# Changing a nanobody at its interface with CheD

The target was the probable chemoreceptor glutamine deamidase CheD from Planctomycetota, possibly a single domain of it: MTAGMVRKFLRPGGFYAGRQSVIAETLVGSCVAVCLYNFKERFGAMNHFLRARPHDMGDADIGQYGVLSTQHLVEAVMRLDPELTHYRASVFGGAAVLRTPNADNRIGAANVQAALEILGSARIRVVHQEVGGTRGRRIRFNTETGEIECRFAGDIRGPRGEP

The starting binder was a 119-residue nanobody: QVQLVESGGGLVQAGGSLRLSCAASGSITEILSMGWYRQAPGKQRELVATINYDGIINYADSVKGRFTISRDNAKNTVYLQMNSLKPEDTAVYYCRHLLWVGDTADVYWGQGTQVTVSS

This is the structural model for those sequences.
Amino acid sequence: MTAGMVRKFLRPGGFYAGRQSVIAETLVGSCVAVCLYNFKERFGAMNHFLRARPHDMGDADIGQYGVLSTQHLVEAVMRLDPELTHYRASVFGGAAVLRTPNADNRIGAANVQAALEILGSARIRVVHQEVGGTRGRRIRFNTETGEIECRFAGDIRGPRGEP
Amino acid sequence: QVQLVESGGGLVQAGGSLRLSCAASGSITEILSMGWYRQAPGKQRELVATINYDGIINYADSVKGRFTISRDNAKNTVYLQMNSLKPEDTAVYYCRHLLWVGDTADVYWGQGTQVTVSS
């Protein structure tokens, strides 16, 4: 039951972790969102990380945003419940939405790899991935129930003009 | 309520230096990460530097060797020493912190301080 739950939309760079039940939402193209759900205590955490195109930061920095944000996500949930086997991870995004052969595809894949590497090092089980491809994704994570909806984002098929 | 307040911006000639400060106040339980972002006109906001609670520092490649982030935990304040400034460094500089308030971790932004580097 989601009546009265706080809704939180995560923009690029966005972050949430806490014992409060929320509906966390985001839209990812080449960005990545990681959802962590604690099935023992029924709470969650979510990030959304983006790299700018690599003109000013170089390829060596592509994964660092994802590494930092995902490390912070793991550290935040450990503070709430340090038993990492109580969490299940889901990873979304990393699409090549701008059909350029080099930059967008490399950025999305590097972001996904950075997230998975941190989750693997933390020994957090990844139970779901919706990554890659050419379409953006809209994610809705109910941190109370652990339910995650993932739908492809349409450029013109969605509801008209949210202001 | 948590507030982040930047100061130290201004106009400076190319090759000069500025030191930015960001003071955090309010009901902060713990700081997970502190950092600086910037946004030039017509550009997207970009990372400049971060310092984690454990002291690990990251810099954008464009500022390595010229900028230094540091902190004073007693004052909940983060600094950005900017040396060898270039016109390309002209931007609004924002502090962005990841903070615990109670048992919730979230992102907080300051209002920004203008840095203008004249040629």
């Amino acid at each position: 039951m989601t009546a009265g739950m706080v809704r939180k939309f995560l923009r690029p760079g966005g972050f949430y972790a806490g014992r409060q039940s929320v509906i966390a939402e985001t839209l990812v193209g080449s960005c990545v969102a990681v959802c962590l759900y604690n099935f023992k205590e029924r709470f969650g955490a979510m990030n959304h990380f983006l790299r700018a195109r690599p003109h000013d930061m170089g390829d060596a920095d592509i994964g660092q945003y994802g590494v930092l944000s995902t490390q912070h996500l793991v550290e935040a949930v450990m503070r709430l419940d340090p038993e990492l086997t109580h969490y299940r991870a889901s990873v979304f995004g990393g699409a090549a939405v701008l059909r350029t052969p080099n930059a967008d595809n490399r950025i999305g894949a590097a972001n996904v790899q950075a997230a998975l590497e941190i989750l693997g090092s933390a020994r957090i089980r990844v139970v779901h991935q919706e990554v890659g491809g050419t379409r953006g994704r809209r994610i809705r994570f109910n941190t109370e129930t652990g339910e995650i909806e993932c739908r492809f984002a349409g450029d013109i098929r969605g509801p008209r003009g949210e202001p | 309520q948590v507030q982040l307040v930047e100061s130290g911006g201004g106009l400076v000639q190319a090759g000069g230096s500025l030191r930015l400060s960001c003071a955090a106040s309010g009901s902060i339980t713990e700081i997970l990460s502190m950092g600086w972002y910037r946004q030039a006109p017509g550009k997207q906001r970009e990372l400049v530097a971060t310092i984690n609670y454990d002291g690990i520092i990251n810099y954008a490649d464009s500022v390595k060797g010229r900028f230094t982030i540091s902190r004073d935990n007693a004052k909940n304040t983060v600094y950005l020493q900017m040396n060898s400034l270039k016109p390309e460094d002209t931007a609004v500089y924002y502090c962005r912190h990841l903070l615990w308030v109670g048992d919730t971790a979230d992102v907080y932004w300051g209002q920004g301080t203008q840095v203008t580097v004249s040629s």

The site on the target combined a helical face (Tyr65, Leu68, His72, Glu75, Ala76, Arg79, Leu80) with strand residues (Lys8 and Gly13 to Gly18) and nearby loops. The binder's CDR1 and CDR2 lay against the helical face, while CDR3 reached both helix and strands. Numbering runs sequentially along each chain and follows no antibody scheme.

All structures and effects here came from comparing computer predictions, and none was measured.

## Round 1: Thr50Tyr and Leu98Ile

Thr50Tyr in CDR2 and Leu98Ile in CDR3 together scored above the start, and this variant became the current lead. Tyr50 packed against the target's Leu68, which the smaller threonine had only grazed. Ile98 kept leucine's partners, target Phe15 and His72, and binder Asp103 gained contact with target Leu80. This round alone could not divide the credit.

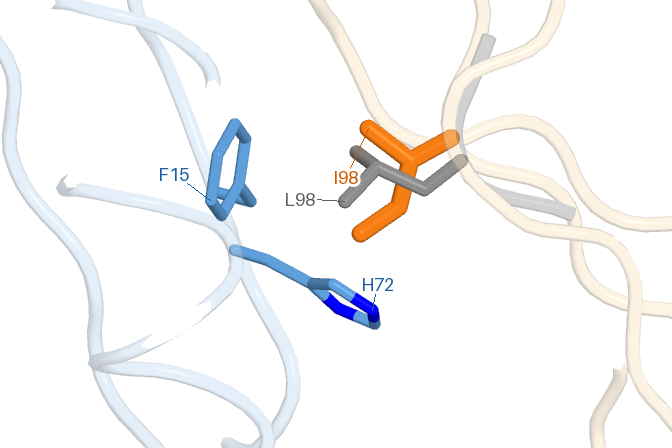
Leu98Ile beside target Phe15 and His72, with the old side chain gray, the new one orange and target residues blue. Dashes in these pictures mark polar contacts in a single prediction; a bond that most other predictions lack is treated as absent in the text.

## Round 2: Tyr59Leu

Tyr59Leu in CDR2 came out level with the current lead and was not kept. Neither side chain touched the target consistently, which probably explains the indifference.

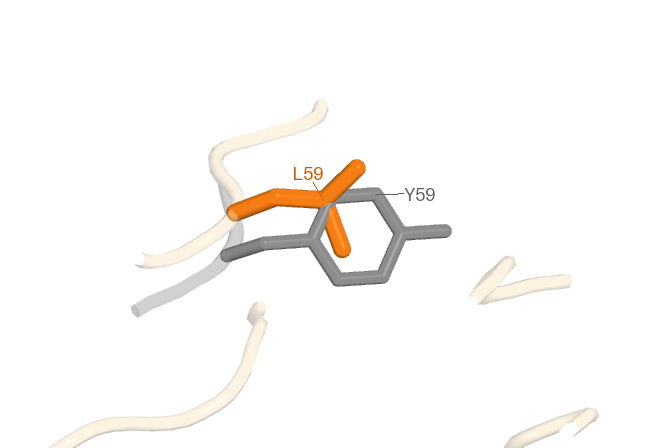
Tyr59Leu, with no target residue near enough to be drawn.

## Round 3: Ile98Leu

Reversing the CDR3 change with Ile98Leu scored below the current lead. Leucine still met target Phe15 and His72, and binder Asn58 gained a hydrogen bond to target Gln64, but binder Asp103 lost its salt bridge to Arg79 and its contact with Leu80. Isoleucine branches closer to the backbone, and that shape may have positioned the loop better.

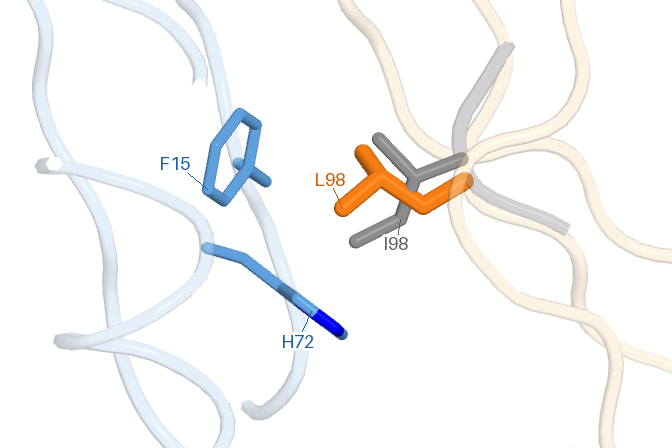
Ile98Leu beside target Phe15 and His72.

## Round 4: Asp106Pro

The predicted effect of Asp106Pro in CDR3 was strongly negative. Aspartate had formed a salt bridge with target Lys8, whereas the variant could not be placed reliably on the target. Proline removes the charge and restricts the backbone, which may have disturbed the neighbouring backbone hydrogen bond between binder Ala105 and target Ala17.

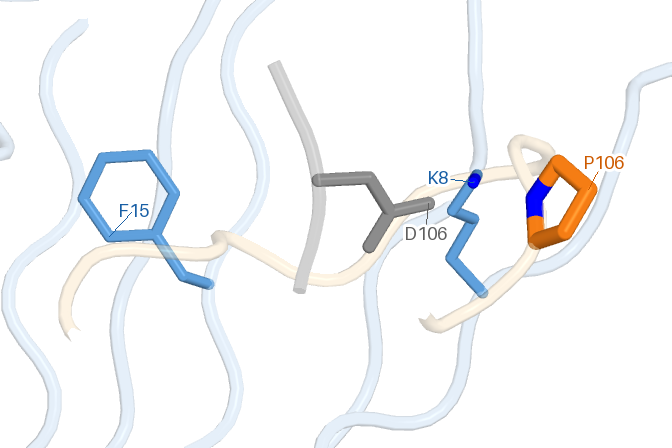
Asp106Pro overlaid on the earlier design's pose, near target Lys8 and Phe15.

## Round 5: Tyr50Gly, Tyr53Ser and Asp106Ser

Tyr50Gly and Tyr53Ser in CDR2, with Asp106Ser in CDR3, scored about the same as the current lead, which stayed. Gly50 gave up the packing on target Leu68, and Ser106 lost the Lys8 salt bridge, only brushing Phe15 and Tyr16. Meanwhile Ser53 replaced packing on Glu75 with a hydrogen bond, and binder Leu32 gained contacts with Phe15 and Glu75. Gains may have offset losses, but the salt bridge was evidently dispensable in this combination.

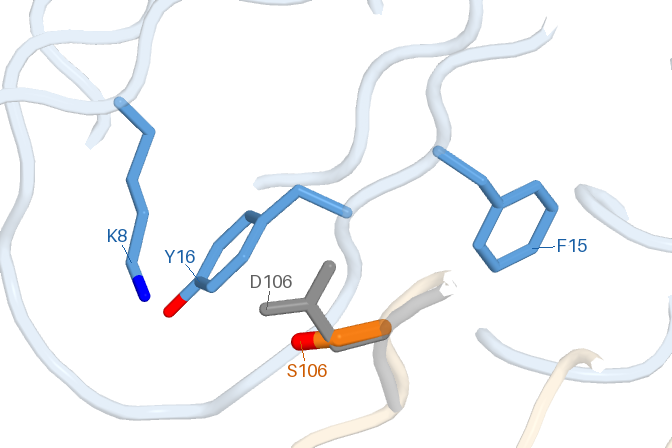
Asp106Ser near target Lys8, Phe15 and Tyr16.

## Round 6: Leu32Phe, Tyr50Phe and Arg96Phe

Leu32Phe, Tyr50Phe and Arg96Phe, one in each CDR, came out far behind in the prediction. No dependable binding geometry emerged. The original residues had packed on target His72, packed on Leu68 and hydrogen-bonded to the Gly13 backbone, respectively. A phenylalanine side chain cannot donate that bond, and added bulk at 32 may have crowded the helix, but no single change could be blamed.

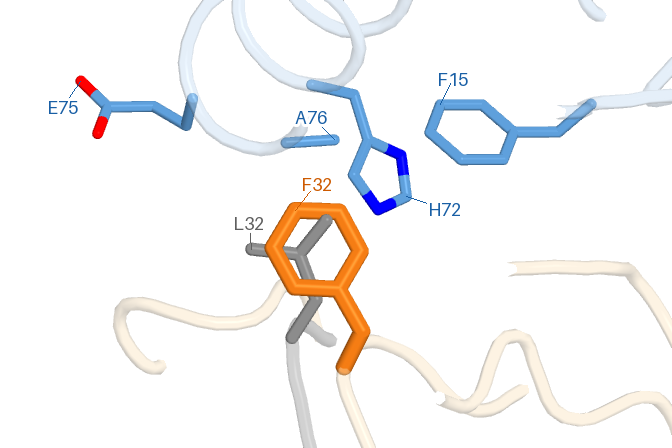
Leu32Phe near target Phe15, His72, Glu75 and Ala76.

## Round 7: Thr29Ser and Thr104Ile

Thr29Ser in CDR1 and Thr104Ile in CDR3 had a roughly neutral predicted effect and were not retained. Ile104 extended threonine's packing on target Tyr16 to Gln20. However, Ser29 lost a marginal contact with Arg79, and binder Asp103 no longer rested on Leu80.

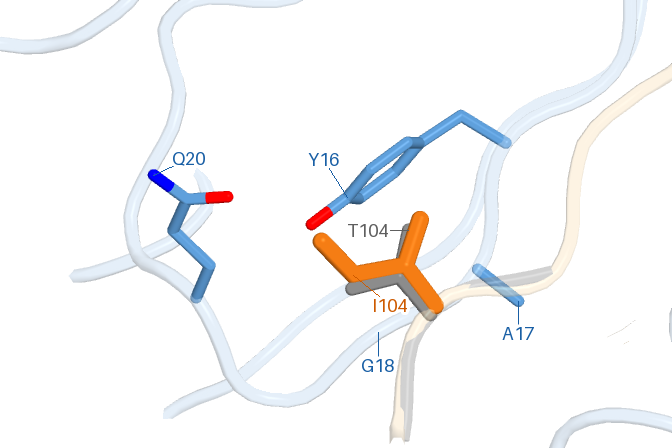
Thr104Ile beside target Tyr16, Ala17, Gly18 and Gln20.

## Round 8: Ile98His

Ile98His was predicted to destabilize the complex severely. Isoleucine had packed against the rings of target Phe15 and His72, and with histidine the binder's placement became uncertain. A flat, polar ring probably suited this spot poorly in both shape and chemistry.

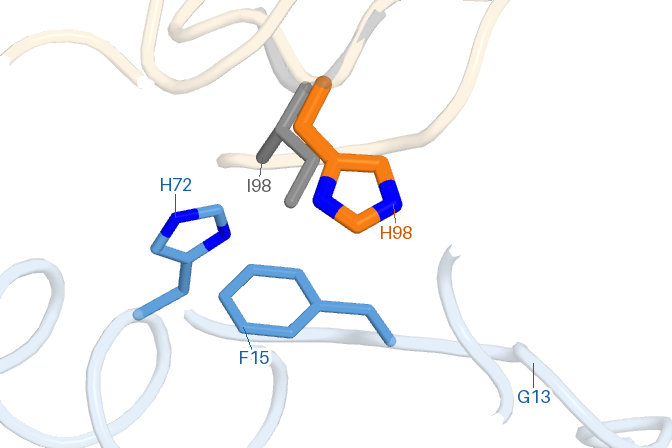
Ile98His near target Gly13, Phe15 and His72.

## Round 9: Trp100Leu

Trp100Leu in CDR3 scored far below the current lead. The broad tryptophan ring had covered target Ala76, Arg79 and Leu80, while the variant yielded no trustworthy model of the complex. Leucine is hydrophobic too, but probably offered too little flat surface for this patch.

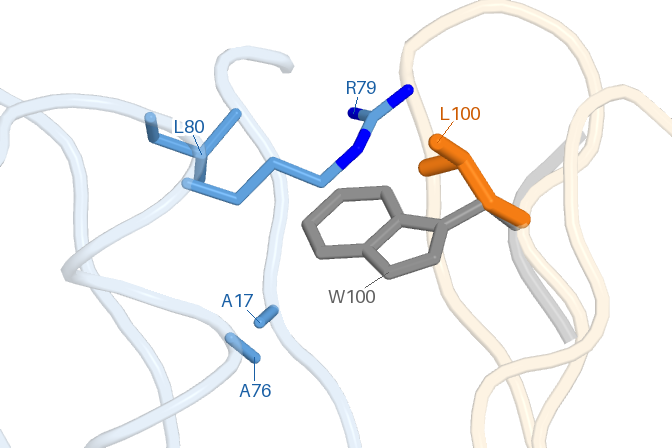
Trp100Leu overlaid on the earlier design's pose, near target Ala17, Ala76, Arg79 and Leu80.

## Round 10: Ser33Asn

Ser33Asn in CDR1 was expected to hurt considerably. Serine had sat against target His72, and the asparagine variant found no convincing position on the target. There may have been room only for a small side chain.

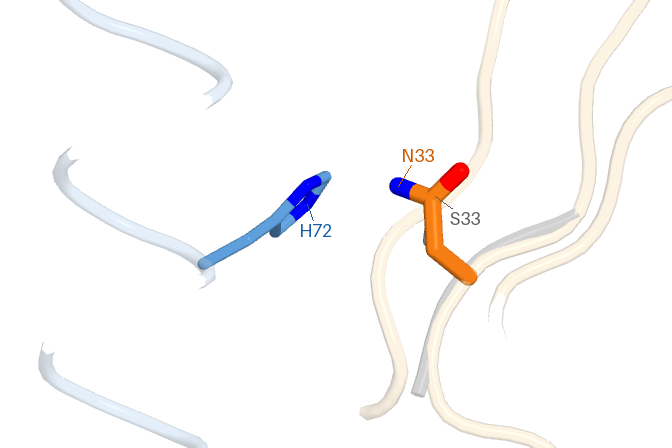
Ser33Asn overlaid on the earlier design's pose, beside target His72.

## Round 11: Arg96Lys

With Arg96Lys in CDR3, the design came out behind in the prediction. Lysine preserved the positive charge and the hydrogen bond to the target's Gly13 backbone, although framework Tyr37 lost contact with target Leu50. Arginine's broader tip may have held the geometry better, but the local contacts did not explain the difference.

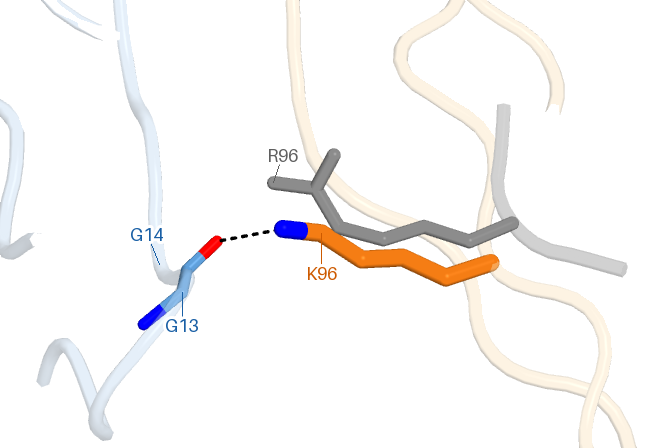
Arg96Lys beside target Gly13 and Gly14.

## Round 12: Asn58Tyr, Thr104Ile and Asp106Glu

For Asn58Tyr in CDR2 with Thr104Ile and Asp106Glu in CDR3, the predicted effect was positive, and all three entered the current lead. Tyr58 packed on target Leu68, where asparagine had made no lasting contact. Ile104 again reached both Tyr16 and Gln20. The longer Glu106 kept the Lys8 salt bridge while adding packing on Tyr16, and binder Glu30 gained packing on Arg79. Broader coverage plausibly helped, though no change was isolated, and Thr104Ile had brought no net gain in round 7.

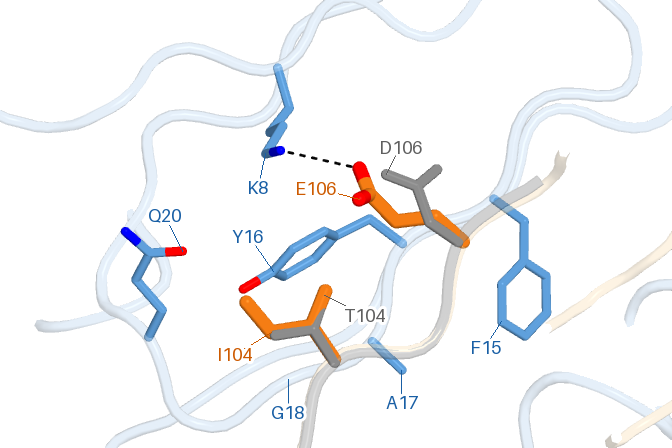
Thr104Ile and Asp106Glu near target Lys8, Phe15, Tyr16 and Gln20.

## Round 13: Ile98Val

Ile98Val fell far behind the current lead in the prediction. Valine still touched target Phe15 but no longer reached His72, and binder Glu30 lost its packing on Arg79. Taken with leucine and histidine, this suggested that position 98 needed both isoleucine's branching and its length to span strand and helix.

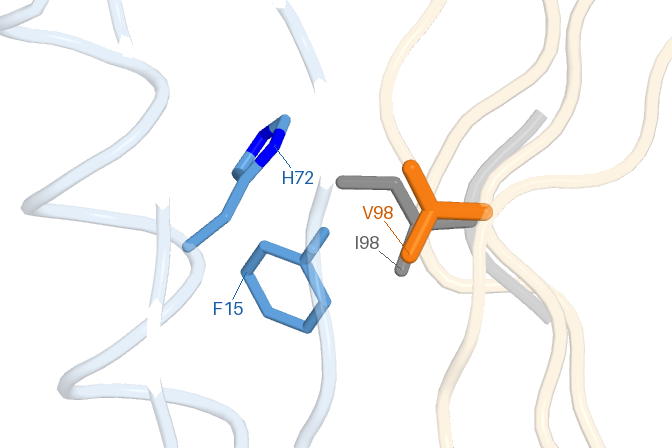
Ile98Val beside target Phe15 and His72.

## Round 14: Tyr50Ile

Tyr50Ile was predicted to stabilize the complex and was carried into the current lead. By this stage Tyr50 touched both target Leu68 and His72, whereas isoleucine touched only His72, so extra contacts could not explain the gain. With binder Tyr58 already covering Leu68, a more compact hydrophobic residue may have fitted better.

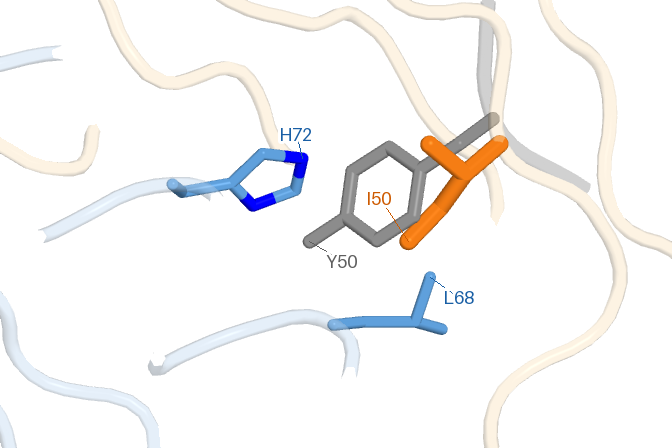
Tyr50Ile near target Leu68 and His72.

## Round 15: Ser33Phe

Ser33Phe had a large negative predicted effect. Phenylalanine kept serine's contact with target His72, but two framework contacts disappeared: binder Tyr37 with target Leu50, and binder Gln44 with target Arg53. The ring may have shifted the whole nanobody, consistent with the tight space inferred from asparagine.

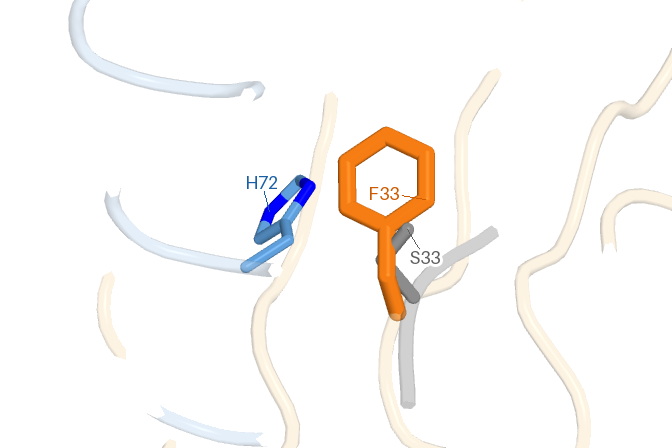
Ser33Phe beside target His72.

## Round 16: Glu106Val

Glu106Val scored well below the current lead, a large drop. Valine lost the salt bridge to target Lys8 and only skimmed Phe15 and Tyr16, while binder Glu30 lost its packing on Arg79. Since serine had been tolerated alongside other changes in round 5, charge may not have been the whole story. A polar, flexible residue may simply have suited this position better than valine or proline.

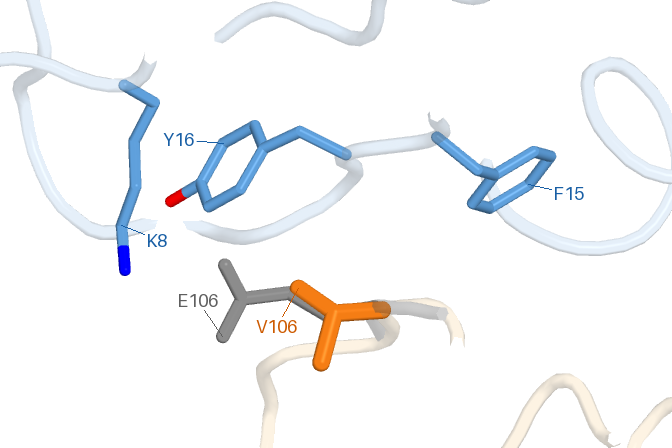
Glu106Val near target Lys8, Phe15 and Tyr16.

## Round 17: Tyr58Ile and Trp100Phe

Tyr58Ile and Trp100Phe together tied roughly with the current lead and were not adopted. Ile58 still packed on target Leu68, and Phe100 still covered Ala76, Arg79 and Leu80. Binder Leu32 traded His72 for Ala76 and Arg79, and binder Tyr53 also reached Arg79. Set against leucine in round 9, this suggested that an aromatic face at 100 mattered more than tryptophan itself.

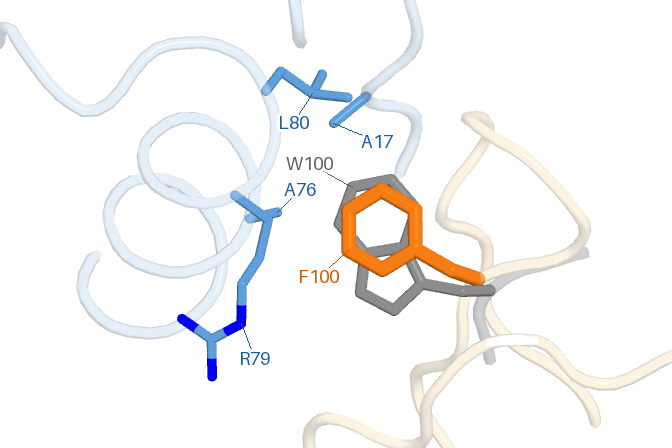
Trp100Phe near target Ala17, Ala76, Arg79 and Leu80.

## Round 18: Val107Leu

Val107Leu in CDR3 was expected to hurt badly. Valine had nestled against target Gly14 and Phe15, but leucine made only glancing contact with Gly13, Gly14 and Phe15, and framework Tyr37 lost target Leu50. The longer side chain apparently could not sit as closely against the strand.

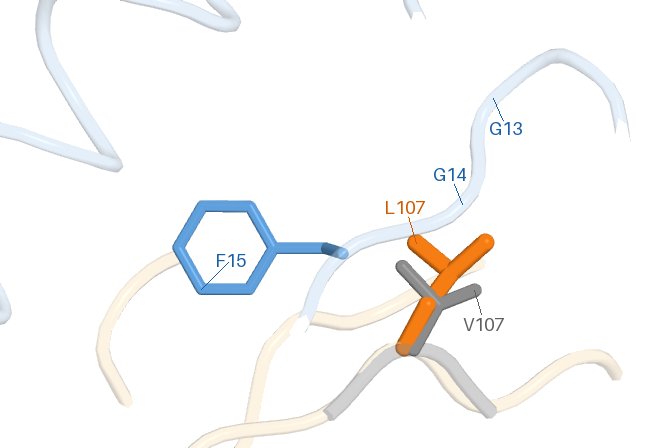
Val107Leu near target Gly13, Gly14 and Phe15.

## What this target wants from a binder

The best design came from round 14 and scored far above the start, with a confidently predicted interface. It carried Thr50Ile, Asn58Tyr, Leu98Ile, Thr104Ile and Asp106Glu.

Its sequence was: QVQLVESGGGLVQAGGSLRLSCAASGSITEILSMGWYRQAPGKQRELVAIINYDGIIYYADSVKGRFTISRDNAKNTVYLQMNSLKPEDTAVYYCRHILWVGDIAEVYWGQGTQVTVSS

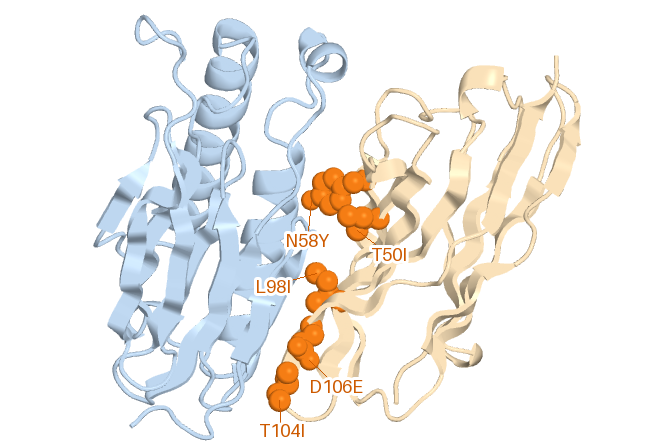
The final complex, with the target pale blue, the binder pale orange and side chains that differ from the start as orange spheres.

The predictions favor a closely fitted CDR3: isoleucine at 98 spanning target Phe15 and His72, an aromatic ring at 100 over Ala76, Arg79 and Leu80, and valine at 107 against Gly14 and Phe15. They prefer arginine to lysine at 96, by the Gly13 backbone. At 106 they favor a polar residue, with glutamate able to reach both Lys8 and Tyr16.

Along the helical face, they favor a small serine at 33 and isoleucine at 50 against target His72, with tyrosine or possibly isoleucine at 58 on Leu68. The best model also retained the salt bridge from binder Glu30 to Arg79, and backbone hydrogen bonds from binder Leu47 to Tyr65 and Ala105 to Ala17, none of them tested directly.

The predictions argue against larger residues at 33, proline or valine at 106, and leucine at 100 or 107. Even conservative swaps at 98 were predicted to cost binding, so on this surface shape appeared to matter as much as chemical class.